Substitutions in a minibinder against ATP synthase subunit delta

The target was ATP synthase subunit delta from Hyphomicrobiales.

Target sequence: MTAGVERDLLGFEALLKESADLNRLVKSPVFSAEEQLNAISALLDKAGISGLAANFMKLAARNRRLFVLPSMIASFRAQVAERRGEQTAEVISASPLSDDHVAALKEALSASTGKTVTVAAHVDPKLLGGLVVKVGSRMIDASLRTKLNSLKFAMKEVG

Starting binder sequence: SPKYRALRRTLEYIRDRLMKRGYSDDQIMRVLIRLAVVFMQNPGISREEMIRQAEIIGEEVKAQ

Computed backbone of the complex, before any changes:
Amino acid sequence: MTAGVERDLLGFEALLKESADLNRLVKSPVFSAEEQLNAISALLDKAGISGLAANFMKLAARNRRLFVLPSMIASFRAQVAERRGEQTAEVISASPLSDDHVAALKEALSASTGKTVTVAAHVDPKLLGGLVVKVGSRMIDASLRTKLNSLKFAMKEVG
Amino acid sequence: SPKYRALRRTLEYIRDRLMKRGYSDDQIMRVLIRLAVVFMQNPGISREEMIRQAEIIGEEVKAQ
Repeated sequence: MTAGVERDLLGFEALLKESADLNRLVKSPVFSAEEQLNAISALLDKAGISGLAANFMKLAARNRRLFVLPSMIASFRAQVAERRGEQTAEVISASPLSDDHVAALKEALSASTGKTVTVAAHVDPKLLGGLVVKVGSRMIDASLRTKLNSLKFAMKEVG
Repeated sequence: SPKYRALRRTLEYIRDRLMKRGYSDDQIMRVLIRLAVVFMQNPGISREEMIRQAEIIGEEVKAQ
């Protein structure tokens, strides 16, 4: 995969995130294949996207498959990140995590996956306590068991 | 930093042991994330105690 094709597909994804009109063009069933092809061709020309990426998107429009582009580009983004040894993890906690907590989670995730992990931390007070880590399709709850293990550790040291 | 390098080495050692014992990738990730939380609660924890905690957590994860 050339760097130019990667740049163009990810650039188009950025446009999708910023433009409600583009999302409607891509997803709405009211547009004909010709209308979609004409609109996407004009957009690609304006954005300076040509070559294989442009041809792929135009082919998708011709075949009434333009609506699948957002998910296909998201899958491509994930594959590129995996090829580069990068991973993103969402961490959701009931209260804010310190920088040290984030760093420890990064080390555990990196050790597990063998990849460089970027942590996106969020606070959700509705969790009623605890820590949830989402990595790809996996969700891992690391809350009450850790408290119980710490107590077991203290009791074993005394006993 | 040096303390996170030492943590990383200990976690990788534990990962390798769990792999040899037949733990799945999902089980190993669950163990290592819970070990990170143990480290957060006790940053001075020794490598040997981390390994003992990994054994306890590993058995709990397998029982699920």

Every structure and every verdict on binding here came from computation, not from experimental measurement.

1. Changing binder lysine 3 to histidine and methionine 40 to serine gave a mutant that ranked lower than the starting design, which remained the running best. Lys3 had only grazed target Asp100, whereas Met40, on the second helix, had lain against target His101, Ala104 and Leu105. Serine is probably too short and polar to cover that patch, but the mutant could not be placed reliably, and the pair did not reveal Ser40's own effect.

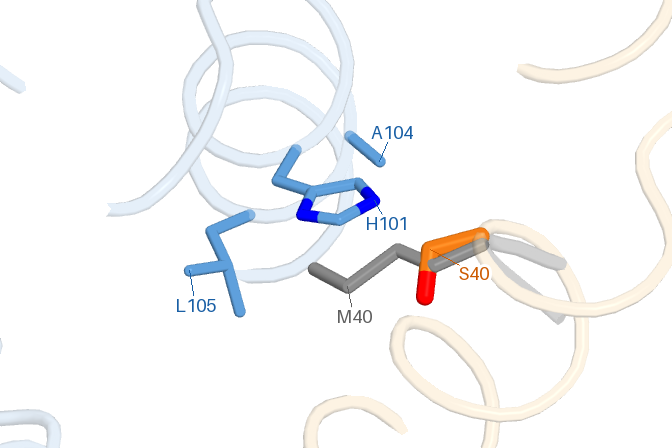
Methionine 40 to serine, overlaid on the earlier pose near target His101, Ala104 and Leu105, with the old side chain gray, the new one orange and target residues blue. Only one of the repeated predictions is pictured each time, with dashes for its possible hydrogen bonds; the discussion ignores those that don't recur across predictions.

2. On its own, lysine 3 to histidine was predicted to be harmful and was dropped. Histidine is mostly neutral, so a weak attraction to target Asp100 may have been lost, though there was no dependable model to check. The previous result therefore did not need Ser40 to explain it.

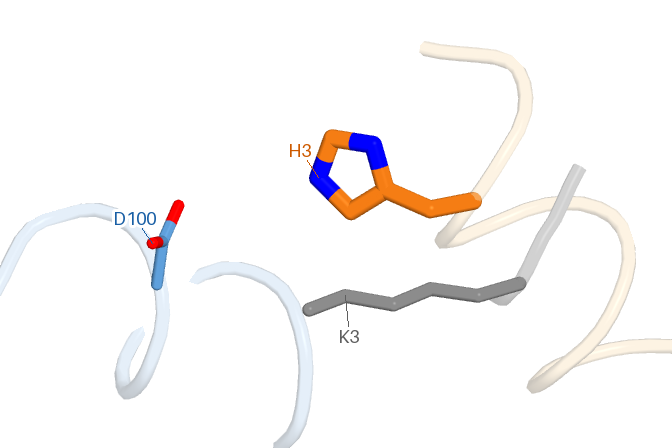
Lysine 3 to histidine, beside target Asp100.

3. Glutamate 60 to arginine, on the binder's third helix, ranked lower and was not kept. Glu60 had been at the edge of contact with target Arg145. Reversing its charge plausibly set two positive groups against each other, although the mutant's position on the target was uncertain.

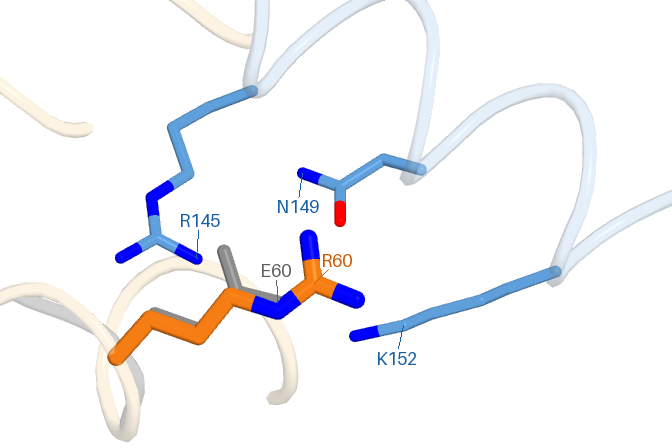
Glutamate 60 to arginine, overlaid on the earlier pose near target Arg145, Asn149 and Lys152.

4. Arginine 15 to phenylalanine with methionine 29 to leucine was predicted to be harmful, leaving the running best unchanged. Binder Arg15 had donated a hydrogen bond to the backbone of target Ala111, and Met29 had rested on target Ser112, Val135, Arg138 and Ile140. A phenyl ring cannot make that bond, and leucine has less reach than methionine. Either could have mattered, but no trustworthy complex emerged.

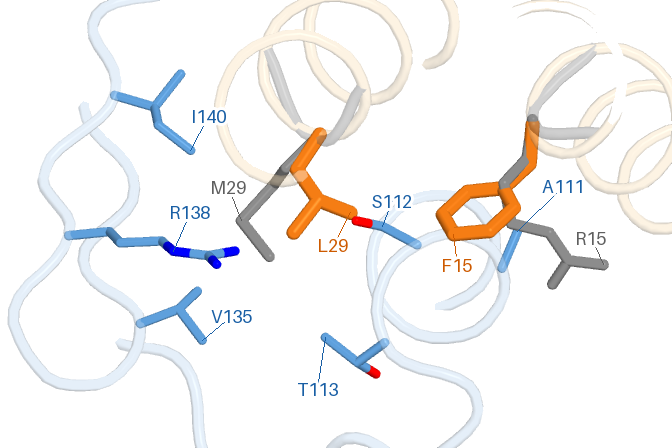
Methionine 29 to leucine and arginine 15 to phenylalanine, overlaid on the earlier pose near target Ala111, Ser112, Val135 and Ile140.

5. The mutant carrying arginine 15 to isoleucine and methionine 29 to glutamine ranked lower and was set aside. Isoleucine likewise has no side-chain donor for target Ala111, while glutamine would bring a polar amide toward target Val135 and Ile140. With the binding geometry unresolved, both explanations remained inferences.

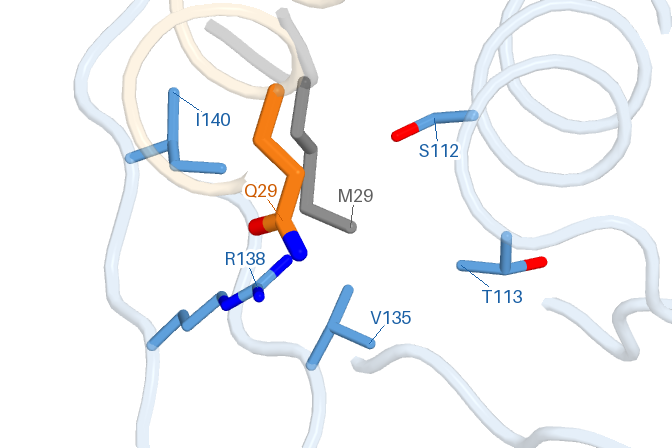
Methionine 29 to glutamine, overlaid on the earlier pose near target Ser112, Val135, Arg138 and Ile140.

6. Leucine 7 to glycine together with glutamine 53 to phenylalanine was predicted to be harmful, and neither was retained. Binder Leu7 had leaned on target Ala104 and Glu107, while Gln53 had no consistent partner. Glycine removes the side chain and tends to destabilize helices, making it the likelier cause, but the complex was too uncertain to clear Phe53.

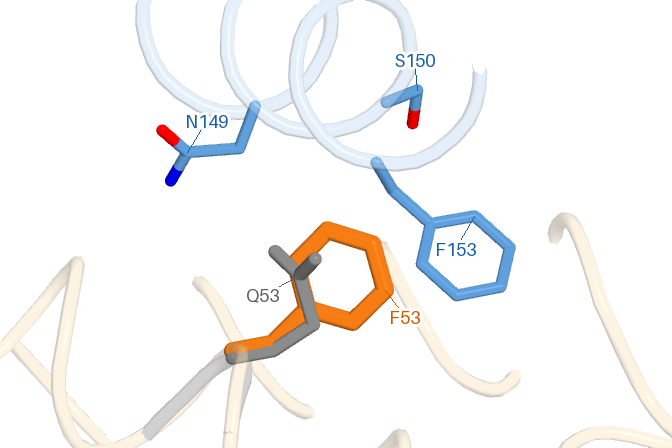
Glutamine 53 to phenylalanine, overlaid on the earlier pose near target Asn149, Ser150 and Phe153.

7. Pairing leucine 11 to valine with glutamate 12 to leucine ranked lower, so the starting design stood. On the binder's first helix, Leu11 had met target Glu107 and Ala108, and Glu12 had met target Ala111. Valine is shorter and less comfortable in a helix, which may have loosened the fit, though the new contacts could not be assigned.

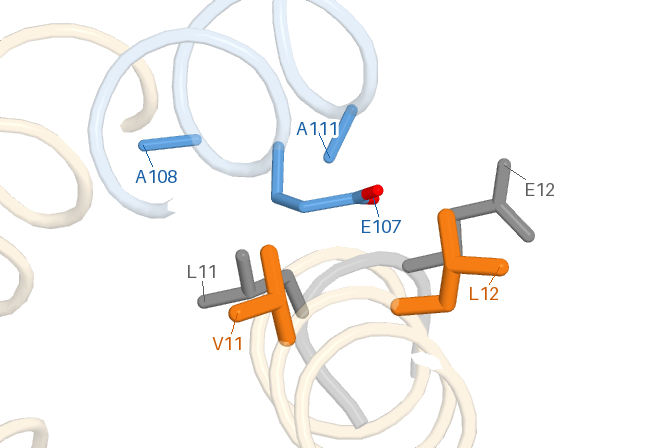
Leucine 11 to valine and glutamate 12 to leucine, facing target Glu107, Ala108 and Ala111.

8. Aspartate 26 to glutamate plus isoleucine 33 to leucine ranked lower and was discarded. Binder Asp26 had just brushed target Arg138, while Ile33 had sat on the hydrophobic patch of target Leu109, Val133 and Ile140. Both substitutions were conservative, yet no settled arrangement was found. The patch may be sensitive to side-chain branching, but this pair could not establish that.

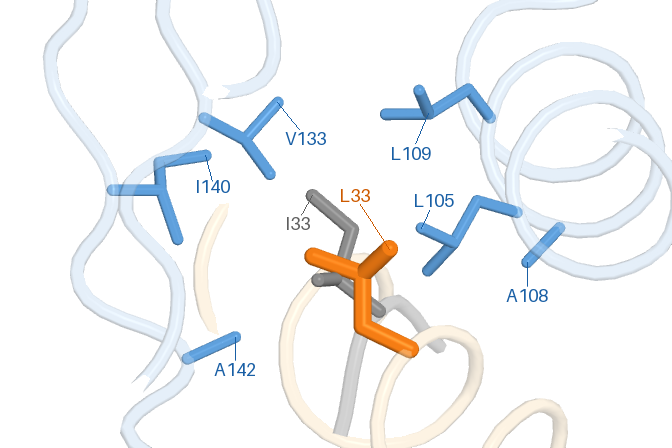
Isoleucine 33 to leucine, among target Leu105, Leu109, Val133 and Ile140.

9. Tyrosine 4 to methionine ranked far higher and became the running best. On the first helix, Tyr4 had hydrogen-bonded to target Asp100 and lain along Asp100, Ala103 and Glu107. Met4 gave up Asp100 and settled against target Ala103, Ala104 and Glu107, suggesting that a flexible nonpolar chain suited these alanines better than a rigid ring. Binder Arg8, Gln41 and Ile45 also gained packing against target Glu107, Ser150 and Phe153, respectively. The starting interface may have been marginal, which could explain why even mild substitutions had unsettled it.

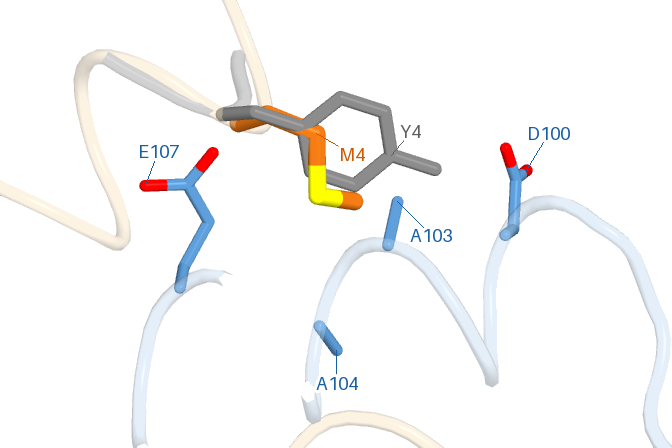
Tyrosine 4 to methionine, against target Asp100, Ala103, Ala104 and Glu107.

10. Arginine 30 to glutamate with arginine 34 to leucine was predicted to be helpful, and both were carried forward. On the second helix, Glu30 lost Arg30's hydrogen bond to the backbone of target Met139 but stayed against target Ile140. Leu34 kept the packing with target Ala142 and Arg145 without putting a positive charge beside that arginine. Binder Asp26 gained contact with target Arg138 and binder Glu49 formed a salt bridge to target Lys156, while binder Gln41 left target Ser150. Relief of repulsion was a likely reason, though neither substitution was tested alone.

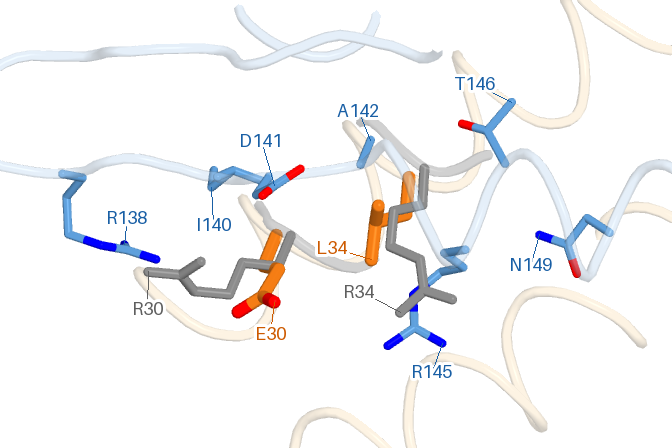
Arginine 34 to leucine and arginine 30 to glutamate, near target Arg138, Ile140, Ala142 and Arg145.

11. Asparagine 42 to valine, in a binder loop, was predicted to be harmless, ranking about level with the running best, and was not adopted. Asn42 had rested on target Phe153, whereas Val42 only skimmed target Ala154. That particular contact with the ring seemed dispensable.

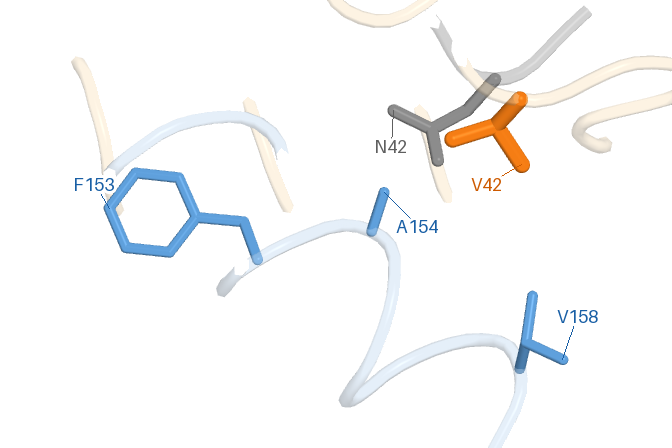
Asparagine 42 to valine, near target Phe153, Ala154 and Val158.

12. With methionine 19 to arginine and isoleucine 33 to valine, the mutant ranked higher and took over as the running best. Met19 had made no persistent contact, and Arg19 only just reached target Ser112. Val33 kept isoleucine's partners, target Leu109, Val133 and Ile140, while binder Met29 gained target Leu109 and binder Leu32 gained target Ala108. A smaller, still beta-branched side chain may have let the second helix sit closer, but Arg19 could also have contributed.

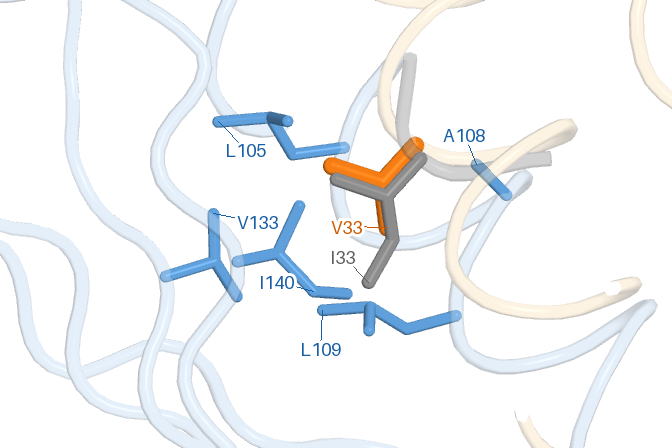
Isoleucine 33 to valine, among target Ala108, Leu109, Val133 and Ile140.

13. Arginine 8 to phenylalanine with glutamine 41 to leucine was predicted to be harmful and went no further. Phe8 still lay on target Glu107, Ser110 and Ala111, but lacked Arg8's salt bridge to Glu107 and hydrogen bond to Ser110. Gln41 had met target Thr146 and hydrogen-bonded to Ser150, whereas Leu41 hardly reached target Leu148 and Lys152. Binder Val38 also lost target Asn149, and binder Asn42 and Glu49 lost target Phe153. Nonpolar bulk apparently could not replace the polar bonds at one or both sites.

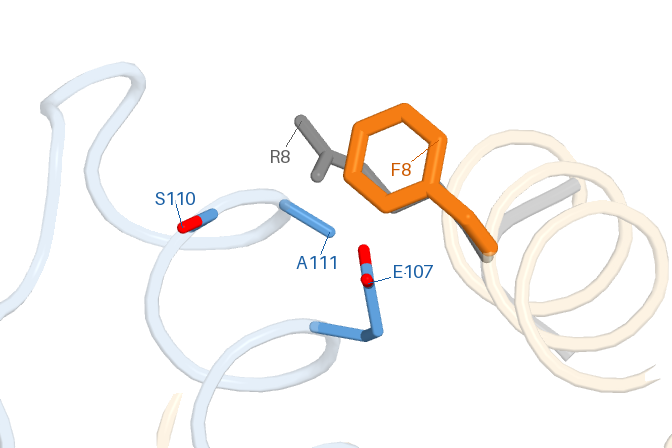
Arginine 8 to phenylalanine, against target Glu107, Ser110 and Ala111.

14. Leucine 11 to tyrosine combined with valine 33 to tyrosine ranked far lower and was rejected. Leu11 had fitted against target Glu107 and Ala108, and Val33 against target Leu109, Val133 and Ile140. Large rings probably crowded this closely packed region, although no reliable complex was available to show how.

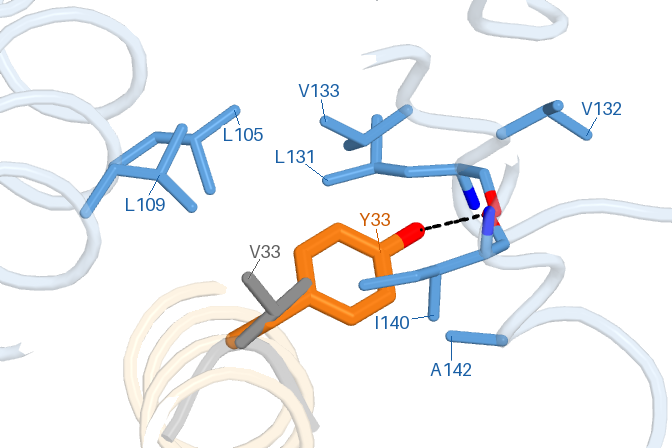
Valine 33 to tyrosine, near target Leu105, Leu109, Leu131, Val133 and Ile140.

15. Isoleucine 57 to valine and glutamate 60 to glutamine were together predicted to be harmless, ranking about the same, so the running best stayed. Val57 lost Ile57's faint contact with target Arg145 and Asn149. Gln60 traded Glu60's salt bridges to target Arg145 and Lys152 for a hydrogen bond to Asn149. Binder Leu34, Val38 and Gln41 also lost contacts with target Arg145, Asn149 and Ser150, respectively. The contacts did not readily explain the tie, though exposed salt bridges often contribute little.

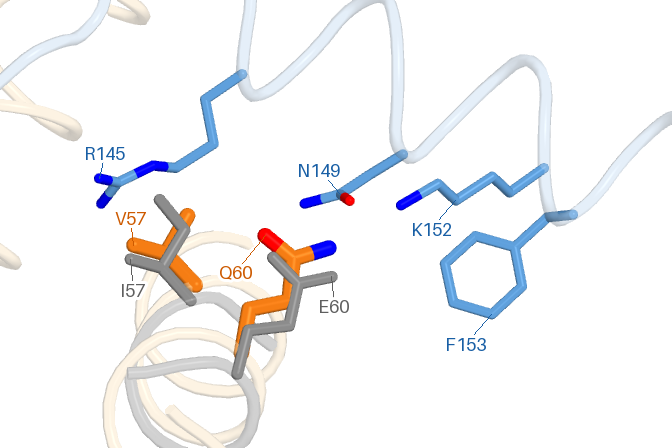
Glutamate 60 to glutamine and isoleucine 57 to valine, near target Arg145, Asn149 and Lys152.

16. A mutant with methionine 29 to asparagine and leucine 34 to arginine ranked lower and was not kept. Met29 had spanned target Leu109, Ser112, Val135 and Ile140, but Asn29 reached only Ser112, to which it hydrogen-bonded. Arg34 lost target Ala142 and again put positive charge beside target Arg145. Lost hydrophobic packing and renewed repulsion were both plausible costs, consistent with the earlier mutants at these positions.

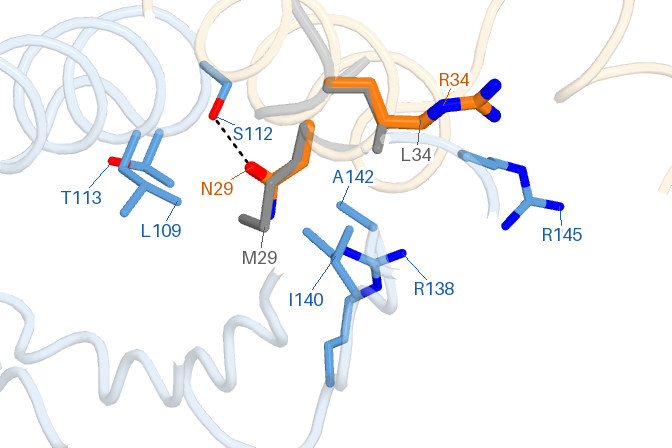
Methionine 29 to asparagine and leucine 34 to arginine, near target Leu109, Ser112, Ile140 and Arg145.

17. Valine 33 to tyrosine with glutamate 49 to aspartate was predicted to be very harmful, and the running best held. Tyr33 kept target Val133 but exchanged Leu109 and Ile140 for Leu105, Leu131 and Ala142. The shorter Asp49 lost target Phe153 and the salt bridge to Lys156, merely grazing Val158. Binder Leu32, Val37 and Val38 lost target Ala108, Leu131 and Asn149, respectively, although binder Ile57 picked up Asn149. Both mutants containing Tyr33 fell steeply, suggesting that the ring displaced the second helix, but neither isolated it.

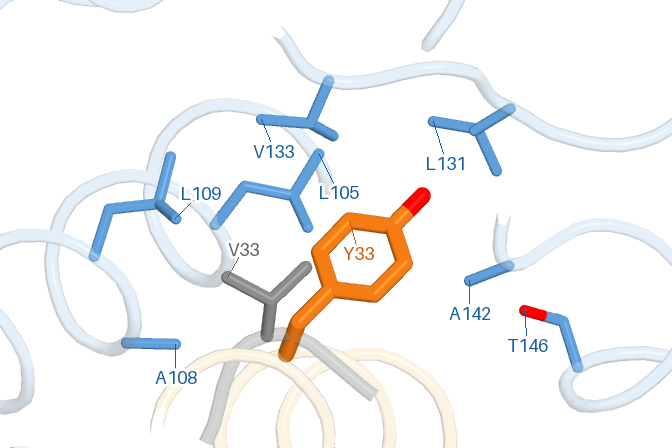
Valine 33 to tyrosine, among target Leu105, Leu109, Leu131, Val133 and Ala142.

The best design overall was mutant 12, which ranked far higher than the start and had a confidently predicted interface. It carried tyrosine 4 to methionine, methionine 19 to arginine, arginine 30 to glutamate, isoleucine 33 to valine and arginine 34 to leucine.

Final binder sequence: SPKMRALRRTLEYIRDRLRKRGYSDDQIMEVLVLLAVVFMQNPGISREEMIRQAEIIGEEVKAQ

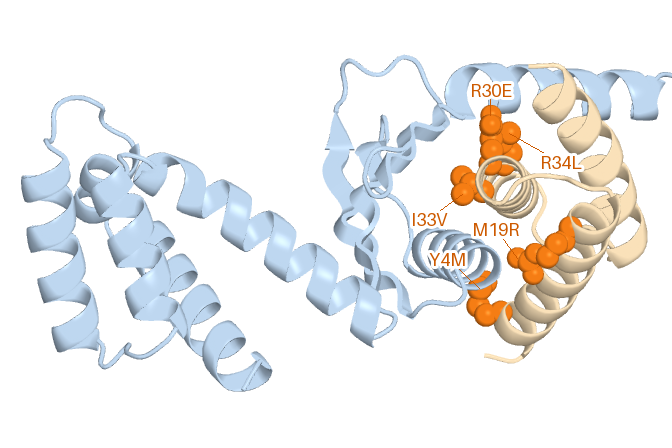
The whole final complex, with the target pale blue, the binder pale orange and side chains that differ from the start as orange spheres.

The predictions favored a close-fitting nonpolar center. Methionine at binder position 4, against the target helix around Ala103, was the only substitution predicted to help on its own. Binder Leu7, Leu11, Leu32, Ala36 and Met40 covered the same helix. Where it met the target strands bearing Val133, Val135 and Ile140, the preferred binder had a long, flexible methionine at 29 and a small, branched valine at 33.

Around that center, the predictions favored complementary polar groups: binder Arg8 at target Glu107 and Ser110, and binder Lys3, Arg15, Asp26, Gln41 and Glu49 at target Asp100, the Ala111 backbone, Arg138, Ser150 and Lys156, respectively. Near the target's arginines they preferred acidic or neutral residues, such as binder Glu30 and Leu34, while positions 42, 57 and 60 tolerated the neutral replacements tried. On evidence mostly from paired substitutions, they argued against positive charge at 34 or 60, polar residues at 29, tyrosine at 33, shortening 7 or 11, and trading the hydrogen bonds at 8, 15 or 41 for nonpolar bulk.